User: An arginine on this target meets both a phenylalanine and an aspartate of my nanobody. The target is a bacterial transcriptional activator domain-containing protein from Actinomycetes, possibly just one domain of it.

Target sequence: MLALYDLLYRVEPSPVVALNRVVAVAEVHGASAALEVLDGLAADPRLARQHRLHAVRAHLSERVGDLGGAREDYTEAAARSSNETERSYLLEQEARIAARMDQHPTGVGAQRRTS

Starting nanobody: QVQLVESVGGLVQPGDSLRLSCAASGPIADPYGMAWFRQVPGKEREFVSHINSDGRTYYADSVEGRFTISRDSAKRTVYLQMNTLAPEDTAAYYCAALLRPSLFFGEAEDYDSWGQGTLVTVSS

Modelled complex:
Amino acid sequence: MLALYDLLYRVEPSPVVALNRVVAVAEVHGASAALEVLDGLAADPRLARQHRLHAVRAHLSERVGDLGGAREDYTEAAARSSNETERSYLLEQEARIAARMDQHPTGVGAQRRTS
Amino acid sequence: QVQLVESVGGLVQPGDSLRLSCAASGPIADPYGMAWFRQVPGKEREFVSHINSDGRTYYADSVEGRFTISRDSAKRTVYLQMNTLAPEDTAAYYCAALLRPSLFFGEAEDYDSWGQGTLVTVSS
Repeated sequence: MLALYDLLYRVEPSPVVALNRVVAVAEVHGASAALEVLDGLAADPRLARQHRLHAVRAHLSERVGDLGGAREDYTEAAARSSNETERSYLLEQEARIAARMDQHPTGVGAQRRTS
Repeated sequence: QVQLVESVGGLVQPGDSLRLSCAASGPIADPYGMAWFRQVPGKEREFVSHINSDGRTYYADSVEGRFTISRDSAKRTVYLQMNTLAPEDTAAYYCAALLRPSLFFGEAEDYDSWGQGTLVTVSS
């Protein structure tokens, strides 16, 4: 799949193909590598305006352990999305991450939940 | 190349139920997800429902609670059970498939393969 997106991006370097390529990079080379590719694409004015860039970055940020950044990016992606179902999905992801951040195993009662 | 073939739609009365099916064929791996869209003449295709490879389902607000998407992975077939049909559900219904990894499924351009569409008419 990554090789197909490499070819498509050379032939038709659209924002949609570029973002799908980043997802494919993450599947093959991991989230850190994909974040570096995404950072390079963020300098492109066409891509920087894409609300889905925030959703891709949120996904990758979560995979590398940056929950605060992931939550912020999911919120931004949802705010910019005009697709009702996509917005609901993105808010569902934000809520899932927020719940993880609020559940600090070392907090009140945490000794029973630190496992 | 994947081909998607929808079942025959129909003409029904308000309150009726109808079940659509869509079979995927061709020399490909299993889809990453499958969906239903619908289109009223003069409008863009509208998202109806999606089922991803792990079985999670998603619905447009206008159909949630009335429509159910399901699949039979052994037959590479997706279904749309449409209950409590109303005149506003009248549309051409299209099956769609994700043949590549994607984080997105709510827009028509997210999908790689499409059926030819089948007409569902709910009389007034």

How do they fit together?

Model: That arginine is Arg52, numbering each chain sequentially rather than by an antibody scheme. It forms a salt bridge with the binder's Asp110. Three CDR3 residues, Leu103, Phe104 and Phe105, lie against the target's helices, while CDR2 reaches target Tyr89 and Glu92. Every structure and outcome here is predicted, and none rests on a binding measurement.

User: What does Tyr59Pro do in CDR2? The tyrosine only grazes target Thr85.

Model: The prediction is essentially unchanged, so the starting design remains the baseline. Pro59 makes a backbone hydrogen bond to Thr85. The tyrosine ring probably contributes little.

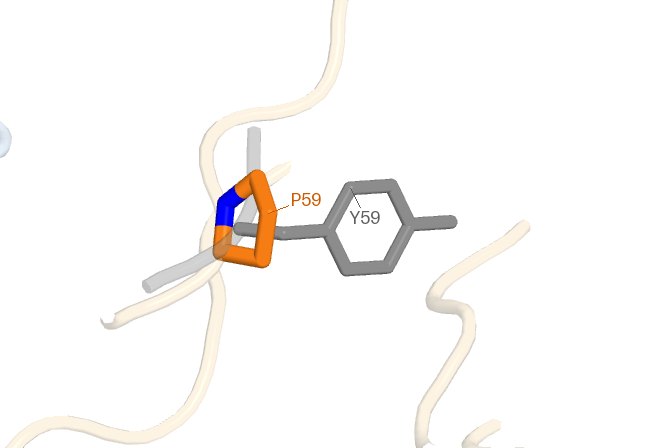
Tyr59Pro, with the old side chain gray and the new one orange; target residues, blue in these close-ups, are too distant to appear here. The close-ups each come from a single predicted structure, whose polar contacts are dashed; the text counts only contacts that most of the models share.

User: What about Phe104Glu with Glu107Ser? Phe104 rests on target Arg52, Ala55 and Val56, and Glu107 hydrogen-bonds to target Asn83.

Model: The pair comes out far behind in the prediction, with no reliable placement of the binder. Putting a charge against alanine and valine is plausibly costly, but this trial cannot separate the two mutations.

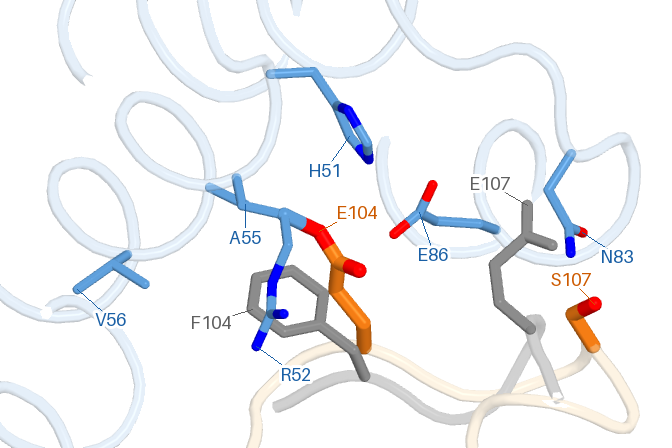
Phe104Glu and Glu107Ser, with target Arg52, Ala55, Val56 and Asn83.

User: And Gly106Lys? The glycine's backbone hydrogen-bonds to target Asn83.

Model: This is expected to be a much weaker binder. Its position on the target is uncertain, so contacts offer no explanation. A long, charged side chain may be hard to accommodate here.

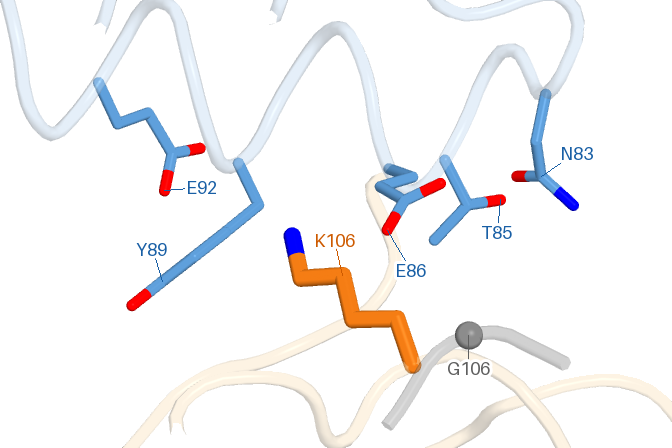
Gly106Lys, with target Asn83, Thr85, Glu86 and Tyr89.

User: How does Phe104Ile fare, replacing the ring against target Arg52, Ala55 and Val56?

Model: It falls far behind in the prediction, and no dependable bound arrangement emerges. Isoleucine is hydrophobic too, which suggests that the reach or flat shape of phenylalanine matters.

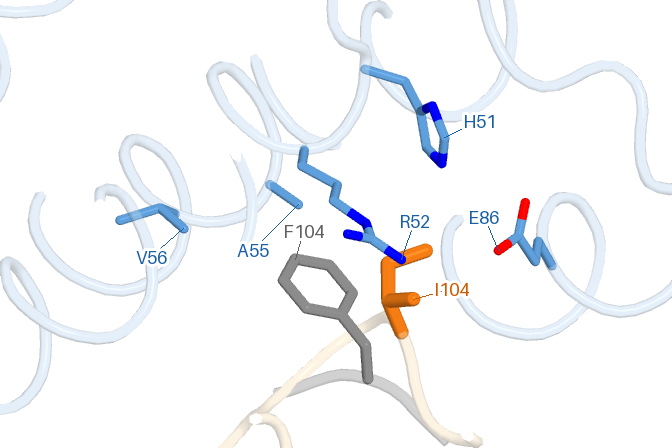
Phe104Ile beside target Arg52, Ala55 and Val56.

User: Binder Leu103 touches target Val23, Val56 and His59. What happens with Leu103Ile?

Model: It comes out ahead in the prediction and becomes the baseline. Ile103 sits against target Ala55, Val56 and His59. Target Thr85 also gains packing from binder Tyr58 and Phe105, and a backbone hydrogen bond from Tyr59. Branching closer to the backbone may seat the loop better on the helices.

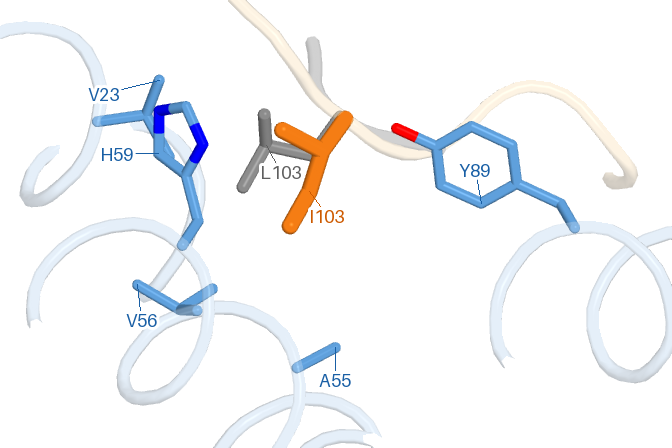
Leu103Ile among target Val23, Ala55, Val56 and His59.

User: What about Ala29Phe in CDR1, where the alanine has no consistent target contact?

Model: A weaker binder is expected, so alanine stays. Phe29 makes no lasting contact either. Binder Ser102 gains a hydrogen bond to target Asn20, but Phe104 loses target Ala55 and Phe105 loses target Thr85. The added bulk may shift CDR3 indirectly.

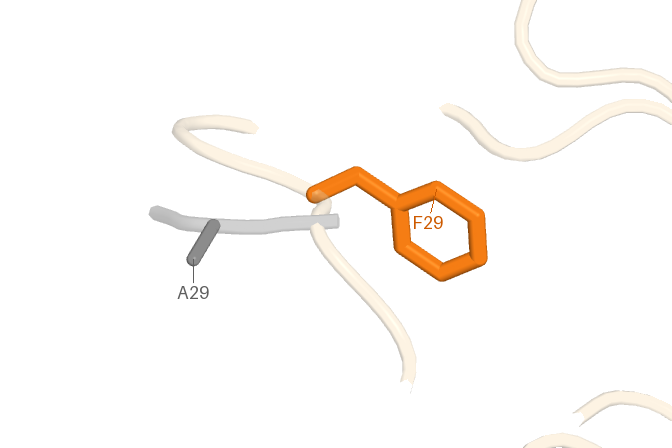
Ala29Phe, with the old binder superimposed on the new pose and no target residue near enough to draw.

User: Suppose Pro101Ala comes with Glu107Asp. In this baseline, Pro101 lies against target Glu27 and Glu107 hydrogen-bonds to target Asn83.

Model: Together they come out behind in the prediction, without a trustworthy pose. Losing proline could loosen the loop, and aspartate might fall short of Asn83, but neither effect is isolated.

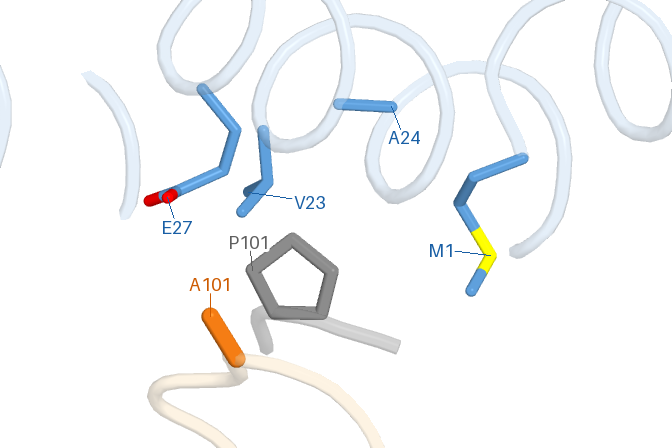
Pro101Ala, with target Met1, Val23, Ala24 and Glu27.

User: And Phe104Trp with Phe105Val? The first ring contacts target Arg52, Ala55 and Val56, the second Thr85 and Tyr89.

Model: The prediction puts this design far behind and cannot place it with confidence. Tryptophan may crowd its site while valine underfills the neighboring one; either or both could be responsible.

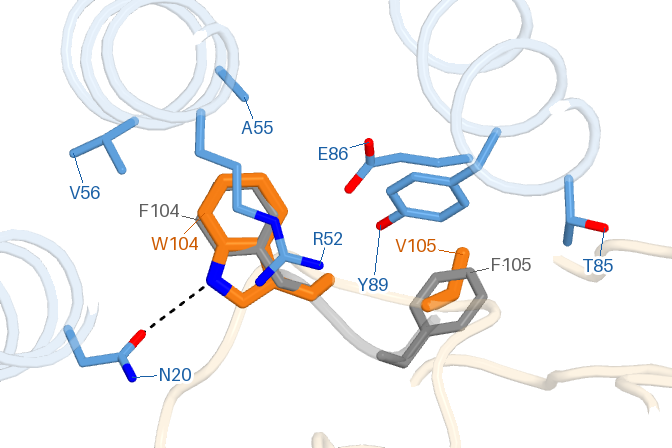
Phe104Trp and Phe105Val, with target Arg52, Ala55, Val56, Thr85 and Tyr89.

User: What does Gly106Val do, at the glycine whose backbone bonds to target Asn83?

Model: It is expected to be a much stronger binder, and Val106 joins Ile103 in the baseline. The valine nestles against target Asn83, Thr85 and Glu86. Binder Tyr58 and Phe105 give up Thr85, and Glu107 loses its bond to Asn83. A compact, uncharged side chain seems to fill space that glycine leaves empty and lysine suits poorly.

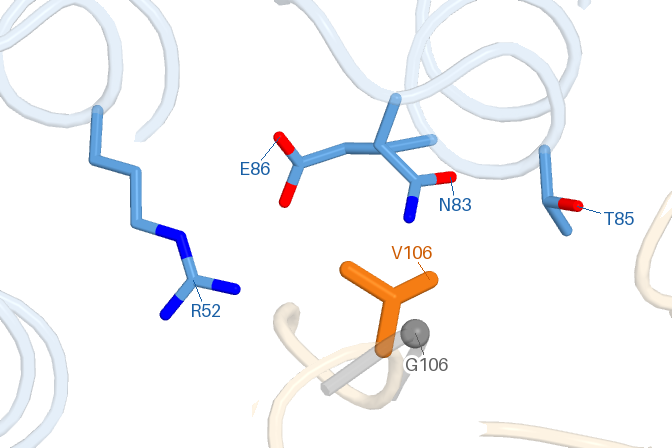
Gly106Val, with target Arg52, Asn83, Thr85 and Glu86.

User: How about Glu107Asp with Asp110Val? Glu107 now only brushes target Arg52, while Asp110 holds the salt bridge to it.

Model: This pair comes out ahead in the prediction, and both mutations are carried forward. Asp107 takes over the salt bridge and touches target Val16, though it lies near the like charge of target Glu86. Val110 skims target Val16 and Asn20, and Phe104 gains contact with Val16.

Moving the charge partner may let the loop fit more closely. Glu107Asp also belongs to the pair with Pro101Ala that falls behind, so context may matter, and neither mutation earns the credit alone.

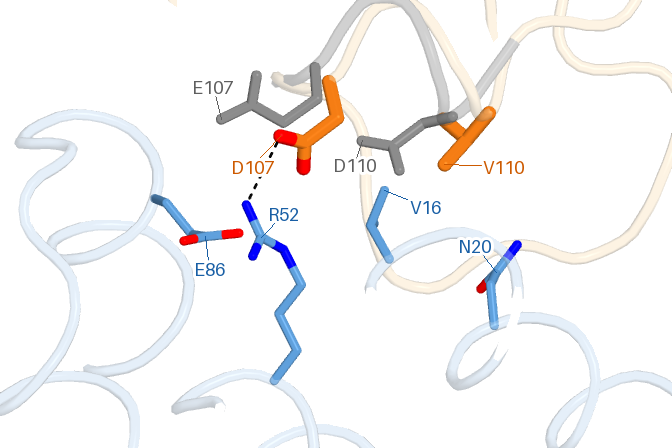
Glu107Asp and Asp110Val, with target Val16, Asn20, Arg52 and Glu86.

User: What does Phe105Val do by itself? The ring lies against target Thr85 and Tyr89 in this baseline.

Model: It lands far behind in the prediction. Val105 keeps only Tyr89. Binder Arg56 loses its salt bridge to target Glu92 and sits near the positive target Arg96, while Tyr59 loses its bond to Thr85. The ring probably helps position CDR2 as well as making its own contacts.

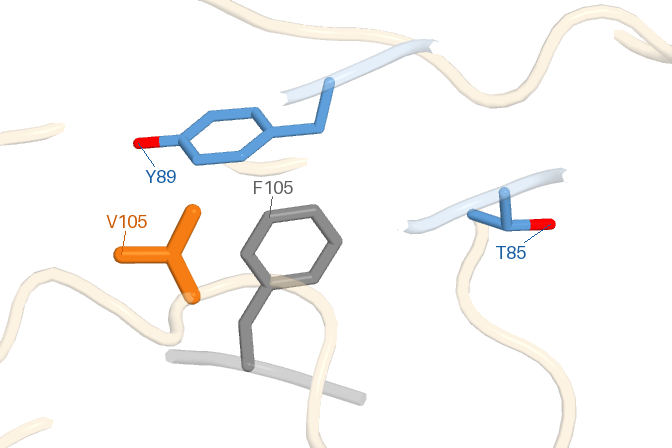
Phe105Val beside target Thr85 and Tyr89.

User: Binder Ser102 hydrogen-bonds to target Asn20. What follows from Ser102Leu?

Model: The expectation is a much weaker binder. Leu102 finds no stable contact with the target. Its nonpolar side chain cannot hydrogen-bond to asparagine, and apparently nothing compensates.

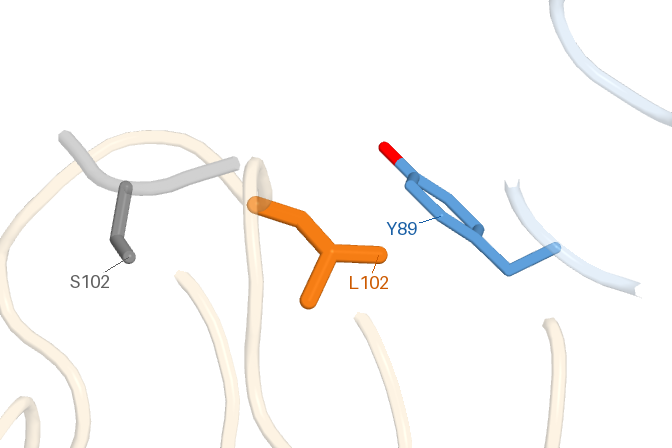
Ser102Leu and target Tyr89, with the old binder superimposed on the new pose.

User: And Ser102His, replacing the same partner of target Asn20?

Model: It comes out about level in the prediction, so serine stays. His102 only lightly touches target Asn20 and Val23, but Phe104 gains a backbone hydrogen bond to Asn20, and Pro101 gains contact with Val23. Keeping Asn20 paired may matter more than which residue pairs with it, which would also fit the leucine result.

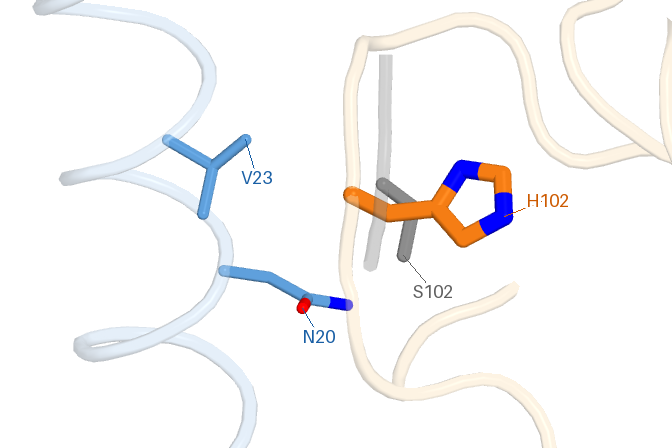
Ser102His near target Asn20 and Val23.

User: What about Tyr58Ala with Phe104Tyr? Tyr58 leans on target Tyr89, and Phe104 now contacts target Val16, Asn20, Arg52, Ala55 and Val56.

Model: The combination is far behind in the prediction. Ala58 loses Tyr89 and scarcely reaches target Thr85. Tyr104 trades Ala55 for target Leu19 and hydrogen-bonds to the backbone of Arg52, while Ile103 loses target Val23 and Val106 loses target Asn83. The cost could come from the missing ring, from the new hydroxyl displacing the loop, or from both.

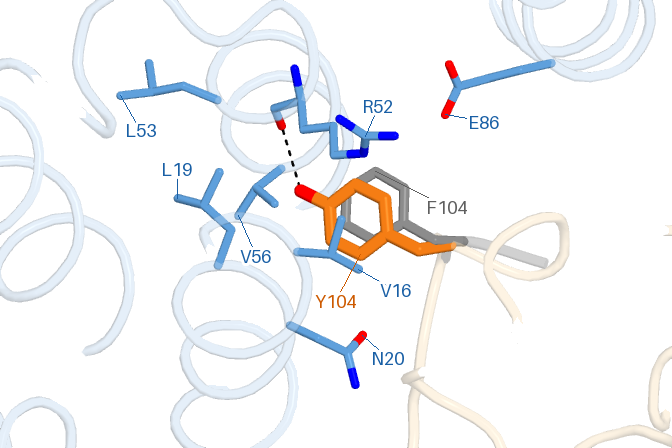
Phe104Tyr among target Val16, Leu19, Asn20, Arg52 and Val56.

User: How does Tyr58Phe fare at that contact with target Tyr89?

Model: Predicted binding is about the same, and the baseline keeps tyrosine. Phe58 touches target Thr85 and Tyr89, while Val106 loses Thr85. The hydroxyl appears dispensable.

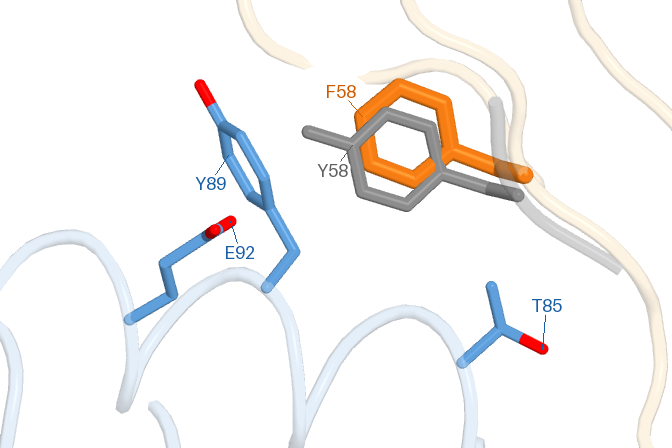
Tyr58Phe, with target Thr85, Tyr89 and Glu92.

User: And Tyr59Arg? Tyr59 now bonds to target Thr85 through its backbone.

Model: The prediction shows no real difference, so the mutation is not kept. Arg59 makes the same bond. As with proline, a backbone contact seems largely indifferent to the side chain.

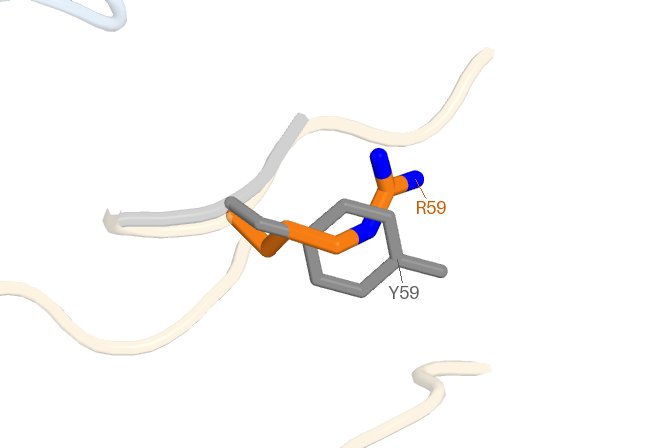
Tyr59Arg, with no target residue close enough to show.

User: What happens with Tyr58Leu, again opposite target Tyr89?

Model: It is expected to be a weaker binder. Leu58 contacts target Thr85 instead of Tyr89, and the salt bridge from Arg56 to target Glu92 disappears. Taken with the phenylalanine result, this suggests that an aromatic ring helps hold CDR2 against this helix.

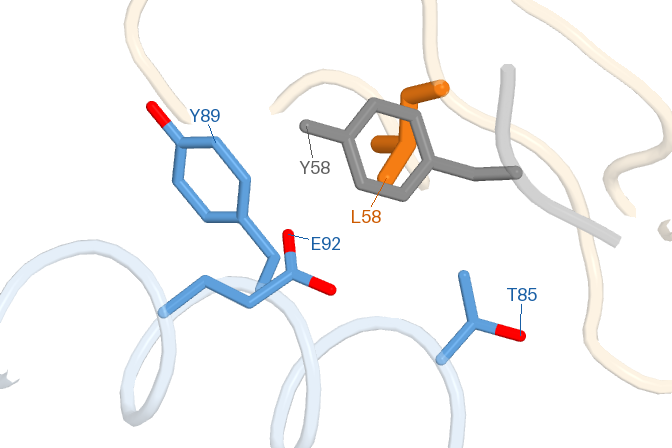
Tyr58Leu, with target Thr85, Tyr89 and Glu92.

User: How about Phe105Met with Glu109Tyr? Phe105 contacts target Thr85 and Tyr89; Glu109 hydrogen-bonds to target Ser14 and touches Val16.

Model: They come out far behind in the prediction. Met105 retains only Tyr89, and Tyr109 loses the Ser14 bond and hardly meets Val16. Methionine may share valine's shortcoming at position 105, but the lost hydrogen bond could matter too.

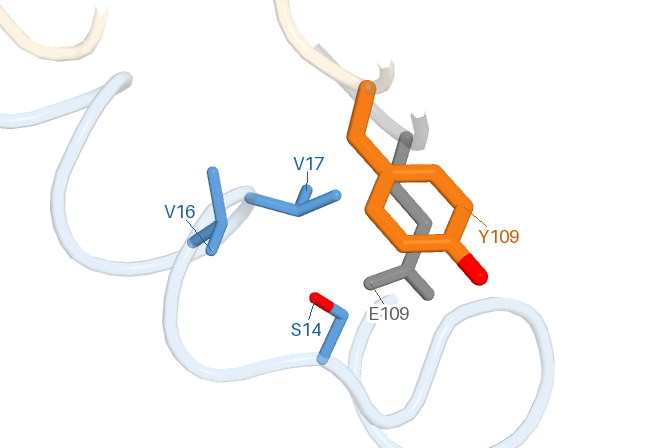
Glu109Tyr near target Ser14, Val16 and Val17.

User: Which design is best overall?

Model: The one carrying Leu103Ile, Gly106Val, Glu107Asp and Asp110Val. It is expected to be a much stronger binder than the starting nanobody, and its interface is modelled with confidence.

Final sequence: QVQLVESVGGLVQPGDSLRLSCAASGPIADPYGMAWFRQVPGKEREFVSHINSDGRTYYADSVEGRFTISRDSAKRTVYLQMNTLAPEDTAAYYCAALLRPSIFFVDAEVYDSWGQGTLVTVSS

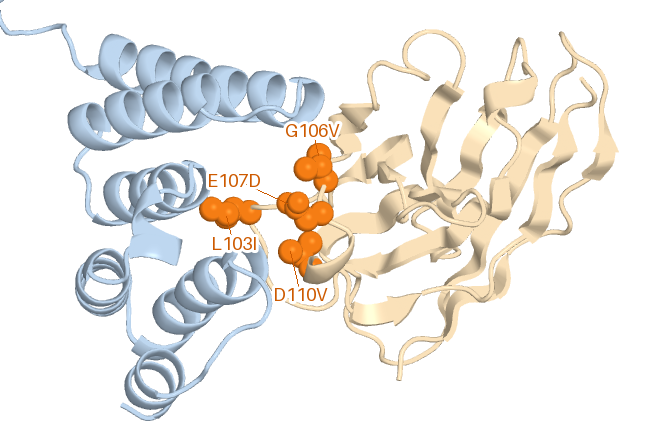
The whole final complex, with the target pale blue, the binder pale orange and the side chains that differ from the start as orange spheres.

User: What does this target want from a binder?

Model: The predictions favor a closely fitted hydrophobic stretch in CDR3. That means isoleucine at 103 against target Val23, Ala55, Val56 and His59; phenylalanine at 104 among target Val16, Arg52 and Val56; phenylalanine at 105 on target Thr85 and Tyr89; and a compact valine at 106 beside target Asn83 and Glu86.

Around it, they favor an aromatic ring at binder position 58 and a hydrogen-bond partner for target Asn20. The best design also pairs Asp107 with target Arg52, Arg56 with target Glu92 and Glu109 with target Ser14, although no trial isolates those links. Binder position 59 tolerates very different side chains.

The predictions argue against isoleucine at 104, valine at 105, leucine at 58 or 102, lysine at 106 and phenylalanine at 29. Every design that replaces the phenylalanine at 104 or 105, alone or with another mutation, comes out far behind, so the predictions favor keeping both.